# Redesigning a nanobody against a Helicobacter RusA nuclease

The starting design is a nanobody that sits across the loops, helix and one strand of a RusA family crossover junction endodeoxyribonuclease from Helicobacter sp.

Target sequence: MQKATLKQDIKPTKKPIALSVHWIKKDRRKRDIDNILKPILDALNGIAYYDDSQVTELFVKRQQGAQECLEITIKQL

Starting nanobody: QVKLEESGGGSVQAGGSLRLSCAASGHTSSYNFMGWFRQVPGKEREGVARILRSDGDTWYADSVRDRFTISQDNAKNTVYLQMNSLKLEDTAIYYCTLIRVSGNTYSEDDNVWGQGTQVTVSS

A model of the two together, with the target as the first chain:
């Protein structure tokens, strides 16, 4: 049973950040990975970091699936 | 069910001010941030301001820094966006959001979005 009771309040940081992006596509149209990155980096401003230049490591995995899903794991370095 | 209700949009002349409000209803305790995005039709949505609900830490896009102020009233589950010195390029649909990061994991599917409120700045 996954628990959100752990104290896991993320705060924005000024330190370098690594992101792991797991993208599950629903359709078979080709979409370049770089087309999704700018919206992702922009969405995390003020959440994981204050400026996306703080992202110094980025891992992206794309795969085909039944539902469109975009999950991002944030690691302070 | 968590819902967001925005208000305070409208038309204003350049140089003027507006104050947006966004009230959250339902069980919101698992959401860490509230914030605002905006979108001009035909363009990508962009972040405007965010506030960490627990301690009030704020972030602003460079394009609005020093003109816009985000604030919150946690007793009312409400966030405000005070928009001063409005410019023509601030014309957009403004969306309120509730954002959850569970552990160190973020998924867009967990966000709650308002319906949006139009802000129109004219000369």
């Amino acid at each position: 049973m996954q628990k959100a009771t752990l104290k896991q309040d993320i705060k924005p940081t000024k330190k370098p950040i690594a992101l792991s992006v797991h993208w599950i596509k629903k359709d078979r149209r080709k979409r370049d990975i770089d087309n999704i990155l700018k919206p992702i980096l922009d969405a995390l401003n003020g959440i994981a970091y204050y400026d996306d230049s703080q992202v110094t490591e980025l891992f992206v995995k794309r795969q085909q699936g039944a539902q469109e899903c975009l999950e991002i794991t944030i690691k302070q370095l | 069910q968590v819902k967001l209700e925005e208000s305070g949009g409208g038309s204003v002349q350049a140089g003027g001010s507006l104050r947006l409000s966004c009230a959250a209803s339902g069980h919101t305790s698992s959401y860490n941030f509230m914030g605002w995005f905006r979108q001009v039709p035909g363009k990508e949505r962009e972040g405007v301001a965010r506030i960490l609900r627990s301690d009030g830490d704020t972030w602003y896009a460079d394009s609005v820094r020093d003109r816009f102020t985000i604030s919150q009233d946690n007793a009312k589950n409400t966030v405000y966006l005070q928009m001063n010195s409005l410019k023509l390029e601030d014309t957009a649909i403004y969306y309120c959001t509730l954002i959850r990061v569970s552990g160190n994991t973020y998924s867009e599917d967990d966000n709650v979005w308002g319906q949006g409120t139009q802000v129109t700045v004219s000369s």

Numbering runs sequentially along each chain, without an antibody scheme. The nanobody's CDR1 and CDR2 loops meet the target around D9 to P12 and A43 to Y50. CDR3 follows the target strand from L70 to I74, pairing backbone to backbone and resting its Y106 against target L44 and I72.

All structures and binding outcomes here are computational estimates, and none has been measured.

## Step 1: F33→L, R50→F and E108→Q

What comes of changing all three loops? Binding is predicted to be far weaker, with no reliable pose. Binder F33 had covered target I10, P12 and I47, R50 had hydrogen-bonded to the target backbone, and E108 had grazed target L70. The blame cannot be divided among them.

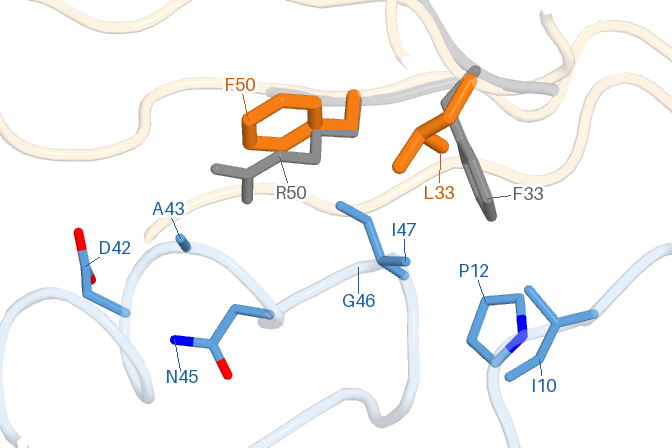
R50→F and F33→L laid onto the earlier pose, with old side chains gray, new ones orange and target residues, including I10, N45 and I47, blue. Only one of the repeated predictions is pictured each time, with dashes for its possible hydrogen bonds; the text follows the consensus of the predictions, so the two can differ.

## Step 2: S54→R

Does a positive charge here help? Predicted binding is about the same, so serine stays. Arginine turns a glancing contact with target D9 into a salt bridge, whose benefit may be offset by the cost of pinning down a flexible side chain.

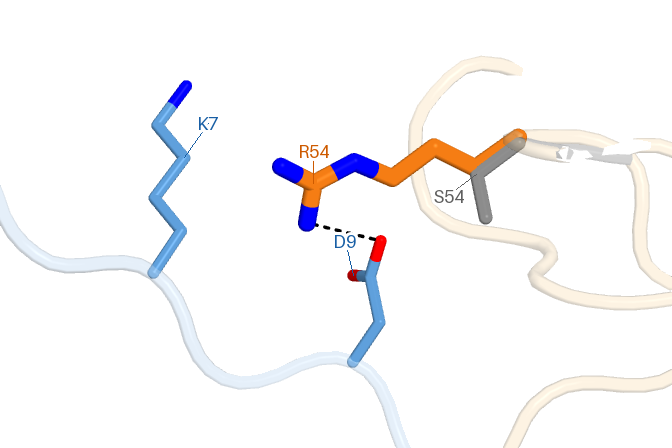
S54→R beside target K7 and D9.

## Step 3: R50→K

How does lysine compare with arginine? It is predicted to bind more tightly, and K50 enters the working design. Lysine keeps the hydrogen bonds to the backbone of target A43 and N45, and extends the packing from I47 to N45 and G46. Its smaller charged tip may fit this turn better.

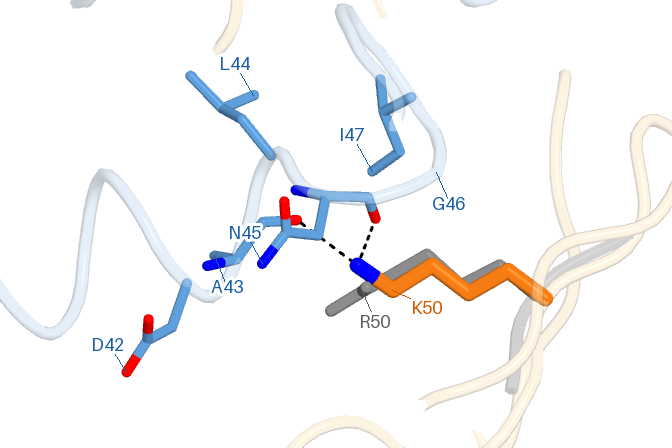
R50→K with target D42 through I47.

## Step 4: N32→M

What if a polar CDR1 residue becomes hydrophobic? The variant is predicted to bind far more weakly. Binder N32 only skims target D9 and I10 in the working design, yet methionine leaves no dependable pose. Such light contacts do not explain the loss.

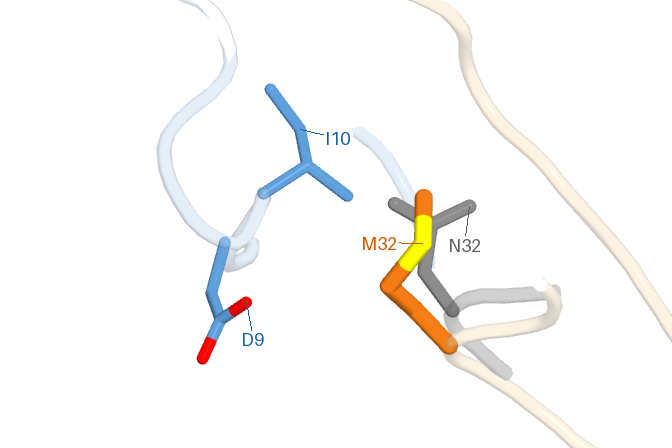
N32→M near target D9 and I10.

## Step 5: Y106→L

Can leucine stand in for tyrosine? Predicted binding is much weaker, and no convincing pose emerges. The binder's ring had lain against target L44 and I72, and a shorter, branched side chain probably cannot span that hydrophobic patch.

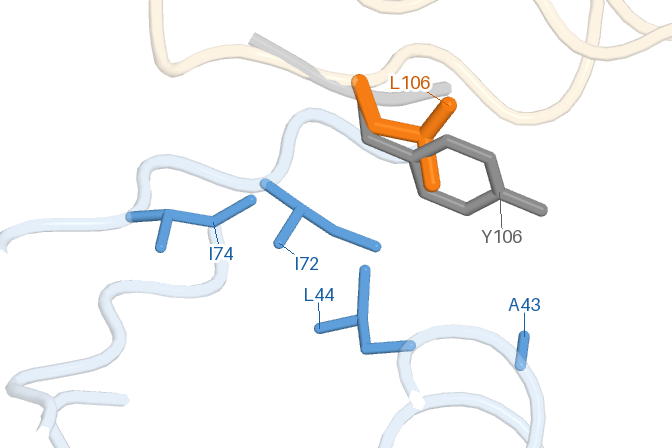
Y106→L with target A43, L44, I72 and I74.

## Step 6: L52→R and S107→R

What do two new arginines do? Together they are predicted to bind far more tightly, and both are kept. Binder R52 lies against target D9 and K11, as leucine did. R107 trades serine's hydrogen bond to the target L70 backbone for packing and a salt bridge with target E71.

Nearby, binder E108 now pairs with the backbone of target L70, although binder D55 loses its salt bridge to target K11. A firmer hold on the strand is a plausible cause, but neither change is tested alone.

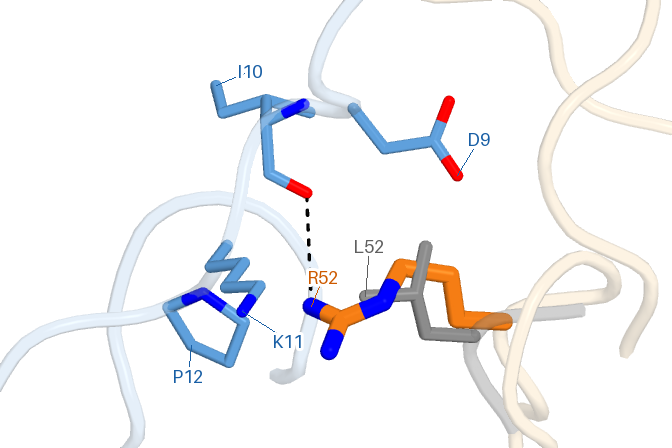
L52→R beside target D9 through P12.

## Step 7: D57→N, I99→V and Y106→F

Do three conservative changes add up to anything? Predicted binding hardly moves, and none is adopted. Binder N57 remains peripheral, V99 still meets target I47, and F106 keeps tyrosine's contacts with target A43, L44 and I72. The ring seems to matter more than its hydroxyl.

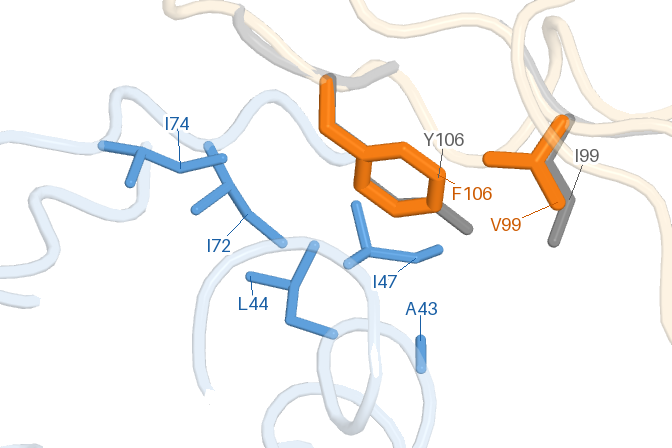
Y106→F and I99→V with target L44, I47 and I72.

## Step 8: S54→R, D57→E and T105→I

How does R54 fare in company? This trio is predicted to bind more tightly and becomes the working design. Binder R54 replaces a hydrogen bond to target D9 with a salt bridge, the longer E57 hydrogen-bonds to target Y50, and I105 leans on target E71 as threonine did. Binder R52 also gains a bond to the target D9 backbone. No single change can claim the gain.

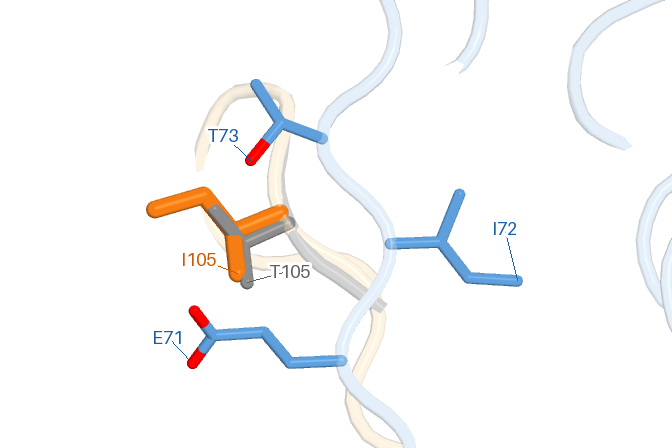
T105→I beside target E71, I72 and T73.

## Step 9: R54→W

Would a large aromatic suit this position? Tryptophan is predicted to bind more weakly. It touches and hydrogen-bonds to target D9 but cannot form the salt bridge, while binder R52 and E57 lose bonds to target D9 and Y50. The loss may reflect this wider disturbance of CDR2.

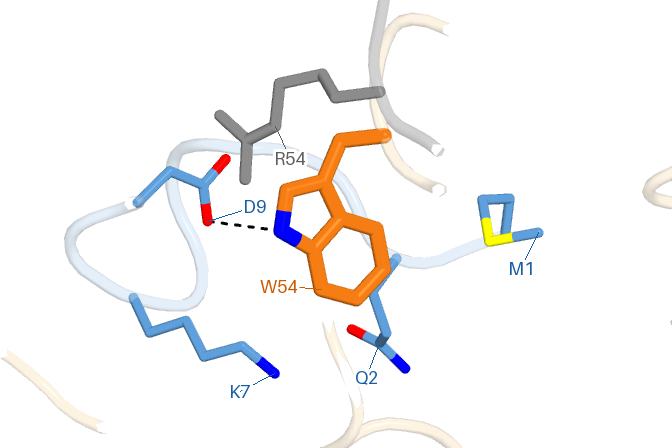
R54→W with target M1, Q2, K7 and D9.

## Step 10: R52→I

Does position 52 need its charge? Predicted binding holds about level, and R52 stays. Isoleucine gives up hydrogen bonds to the backbone of target D9 and I10, but removes a positive charge beside target K11, which now pairs with binder E57. These effects may cancel.

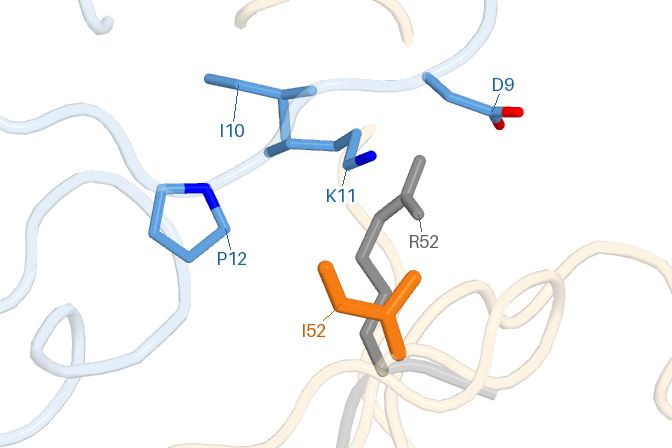
R52→I next to target D9, I10 and K11.

## Step 11: E57→D

Does the length of this acid matter? The shorter aspartate is predicted to bind about equally well, so E57 remains. Both hydrogen-bond to target Y50, suggesting that the extra reach contributes little to the gain in step 8.

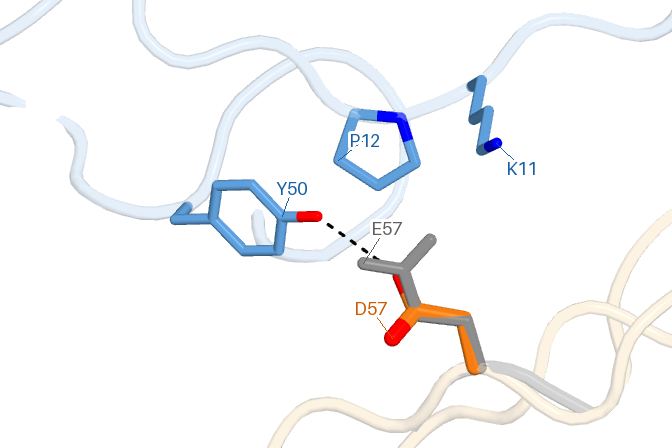
E57→D near target K11, P12 and Y50.

## Step 12: G103→L

What happens when a CDR3 glycine gains a side chain? The design is predicted to bind much more weakly. Glycine had brushed target I10, whereas leucine finds no lasting partner, and binder E57 and W59 each lose a contact with target Y50. Glycine may permit a loop shape that larger residues resist.

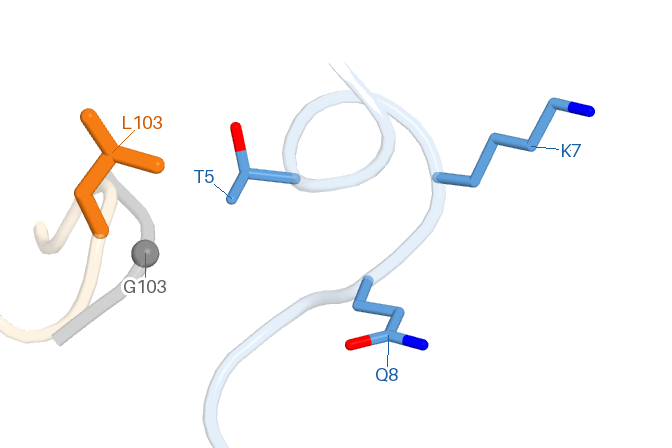
G103→L with target T5, K7 and Q8.

## Step 13: K50→R, R54→F and I105→F

What about restoring R50 alongside two phenylalanines? Far weaker binding is predicted. Binder R50 lacks lysine's bond to the target A43 backbone, F54 lets go of target D9, and F105 still rests on target E71. Steps 3 and 9 cast suspicion on the first two changes, without settling it.

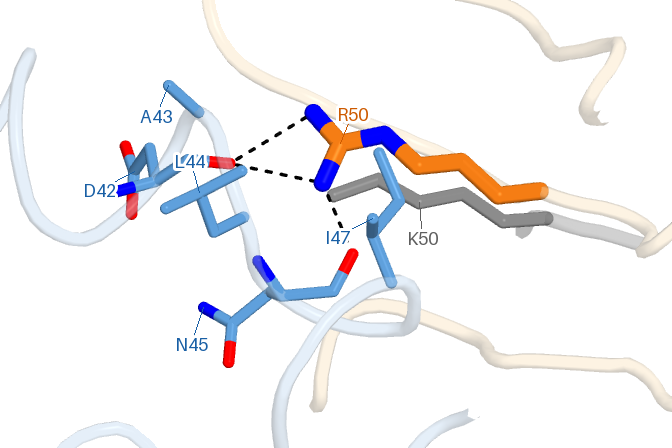
K50→R among target D42, A43, N45 and I47.

## Step 14: F33→Y, S102→G and G103→K

How does an added hydroxyl combine with a shifted glycine? The combination is predicted to bind far more weakly. Binder Y33 keeps target I47 but loses I10, position 102 still has no stable partner, and K103 only grazes target Q8. Lost packing, an altered loop or both could be responsible.

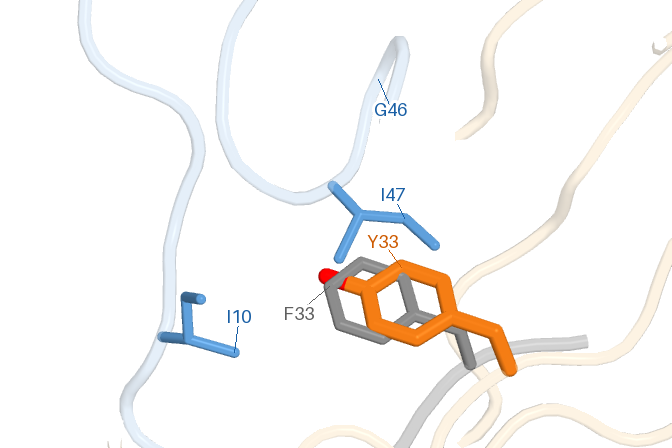
F33→Y with target I10, G46 and I47.

## Step 15: E57→Q and V101→Y

What follows from neutralizing an acid and enlarging a valine? Predicted binding weakens sharply. Binder Y101 reaches beyond target I10 to I47, A48 and I74, but Q57 drops the hydrogen bond to target Y50, and binder F33 comes away from target I10. The new ring may gain contacts at its neighbors' expense.

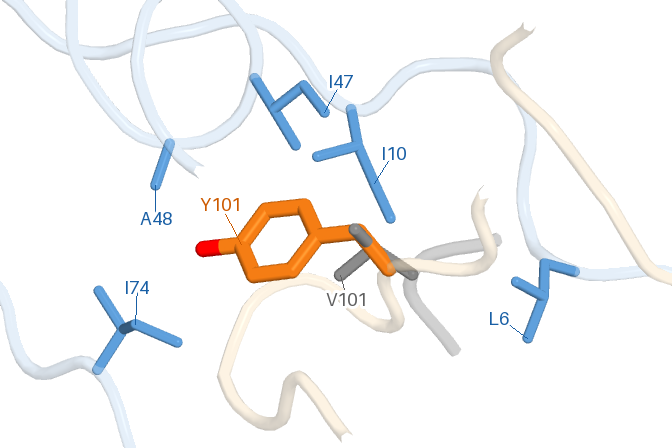
V101→Y among target I10, I47, A48 and I74.

## Step 16: F33→M

Can a flexible hydrophobic chain replace this ring? Methionine is predicted to bind more weakly. It holds target I47 but loses I10, and binder K50 loses its packing too. A flat, nonpolar ring appears better at bridging the two isoleucines.

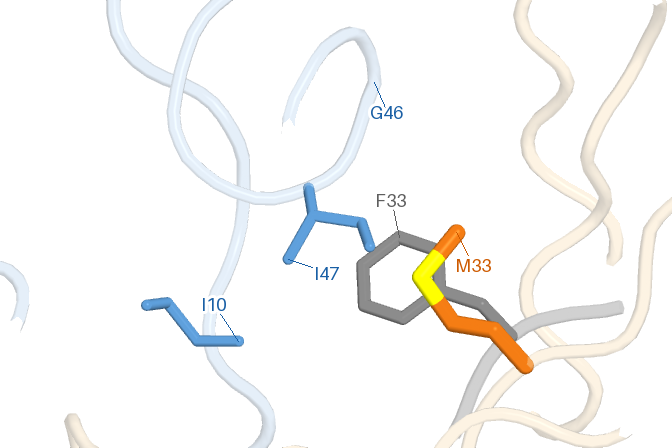
F33→M beside target I10, G46 and I47.

## Step 17: Y106→R

How does arginine do in tyrosine's place? It is predicted to bind far more weakly, with no trustworthy pose. The binder's ring had covered target A43, L44 and I72, a nonpolar surface likely to suit a charged group poorly.

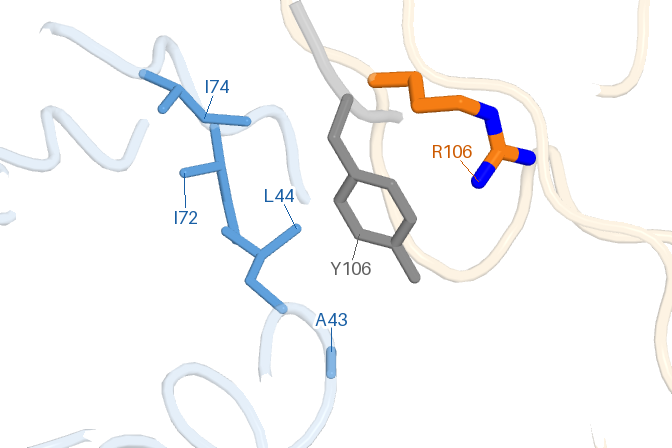
Y106→R laid onto the earlier pose, with target A43, L44, I72 and I74.

## What this target wants from a binder

The best design is the one from step 8, carrying R50→K, L52→R, S54→R, D57→E, T105→I and S107→R. It is predicted to bind far more tightly than the start, with a confidently modelled interface.

Final nanobody: QVKLEESGGGSVQAGGSLRLSCAASGHTSSYNFMGWFRQVPGKEREGVAKIRRRDGETWYADSVRDRFTISQDNAKNTVYLQMNSLKLEDTAIYYCTLIRVSGNIYREDDNVWGQGTQVTVSS

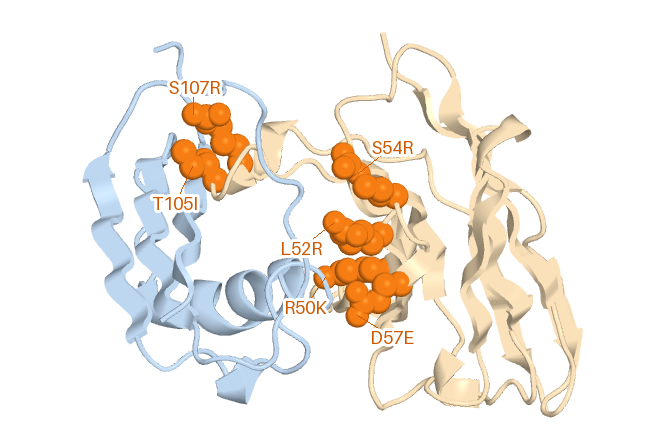
The final complex, with the target pale blue, the binder pale orange and side chains that differ from the start as orange spheres.

The predictions favor two aromatic anchors on the binder: phenylalanine at 33, across target I10 and I47, and tyrosine or probably phenylalanine at 106, against target A43, L44 and I72. They prefer lysine at binder position 50, bonding to the target backbone from D42 to N45.

Around that core, the favored design pairs CDR3 with the target strand and sets binder R107 and R54 opposite target E71 and D9, though both arginines join as part of combined changes. Binder position 52 accepts arginine or isoleucine, and 57 takes either acid.

The predictions argue against removing either aromatic ring, putting methionine at binder position 32, or adding bulk at G103. Those last two positions hardly meet the target, so a light contact is no guarantee that a residue is free to change.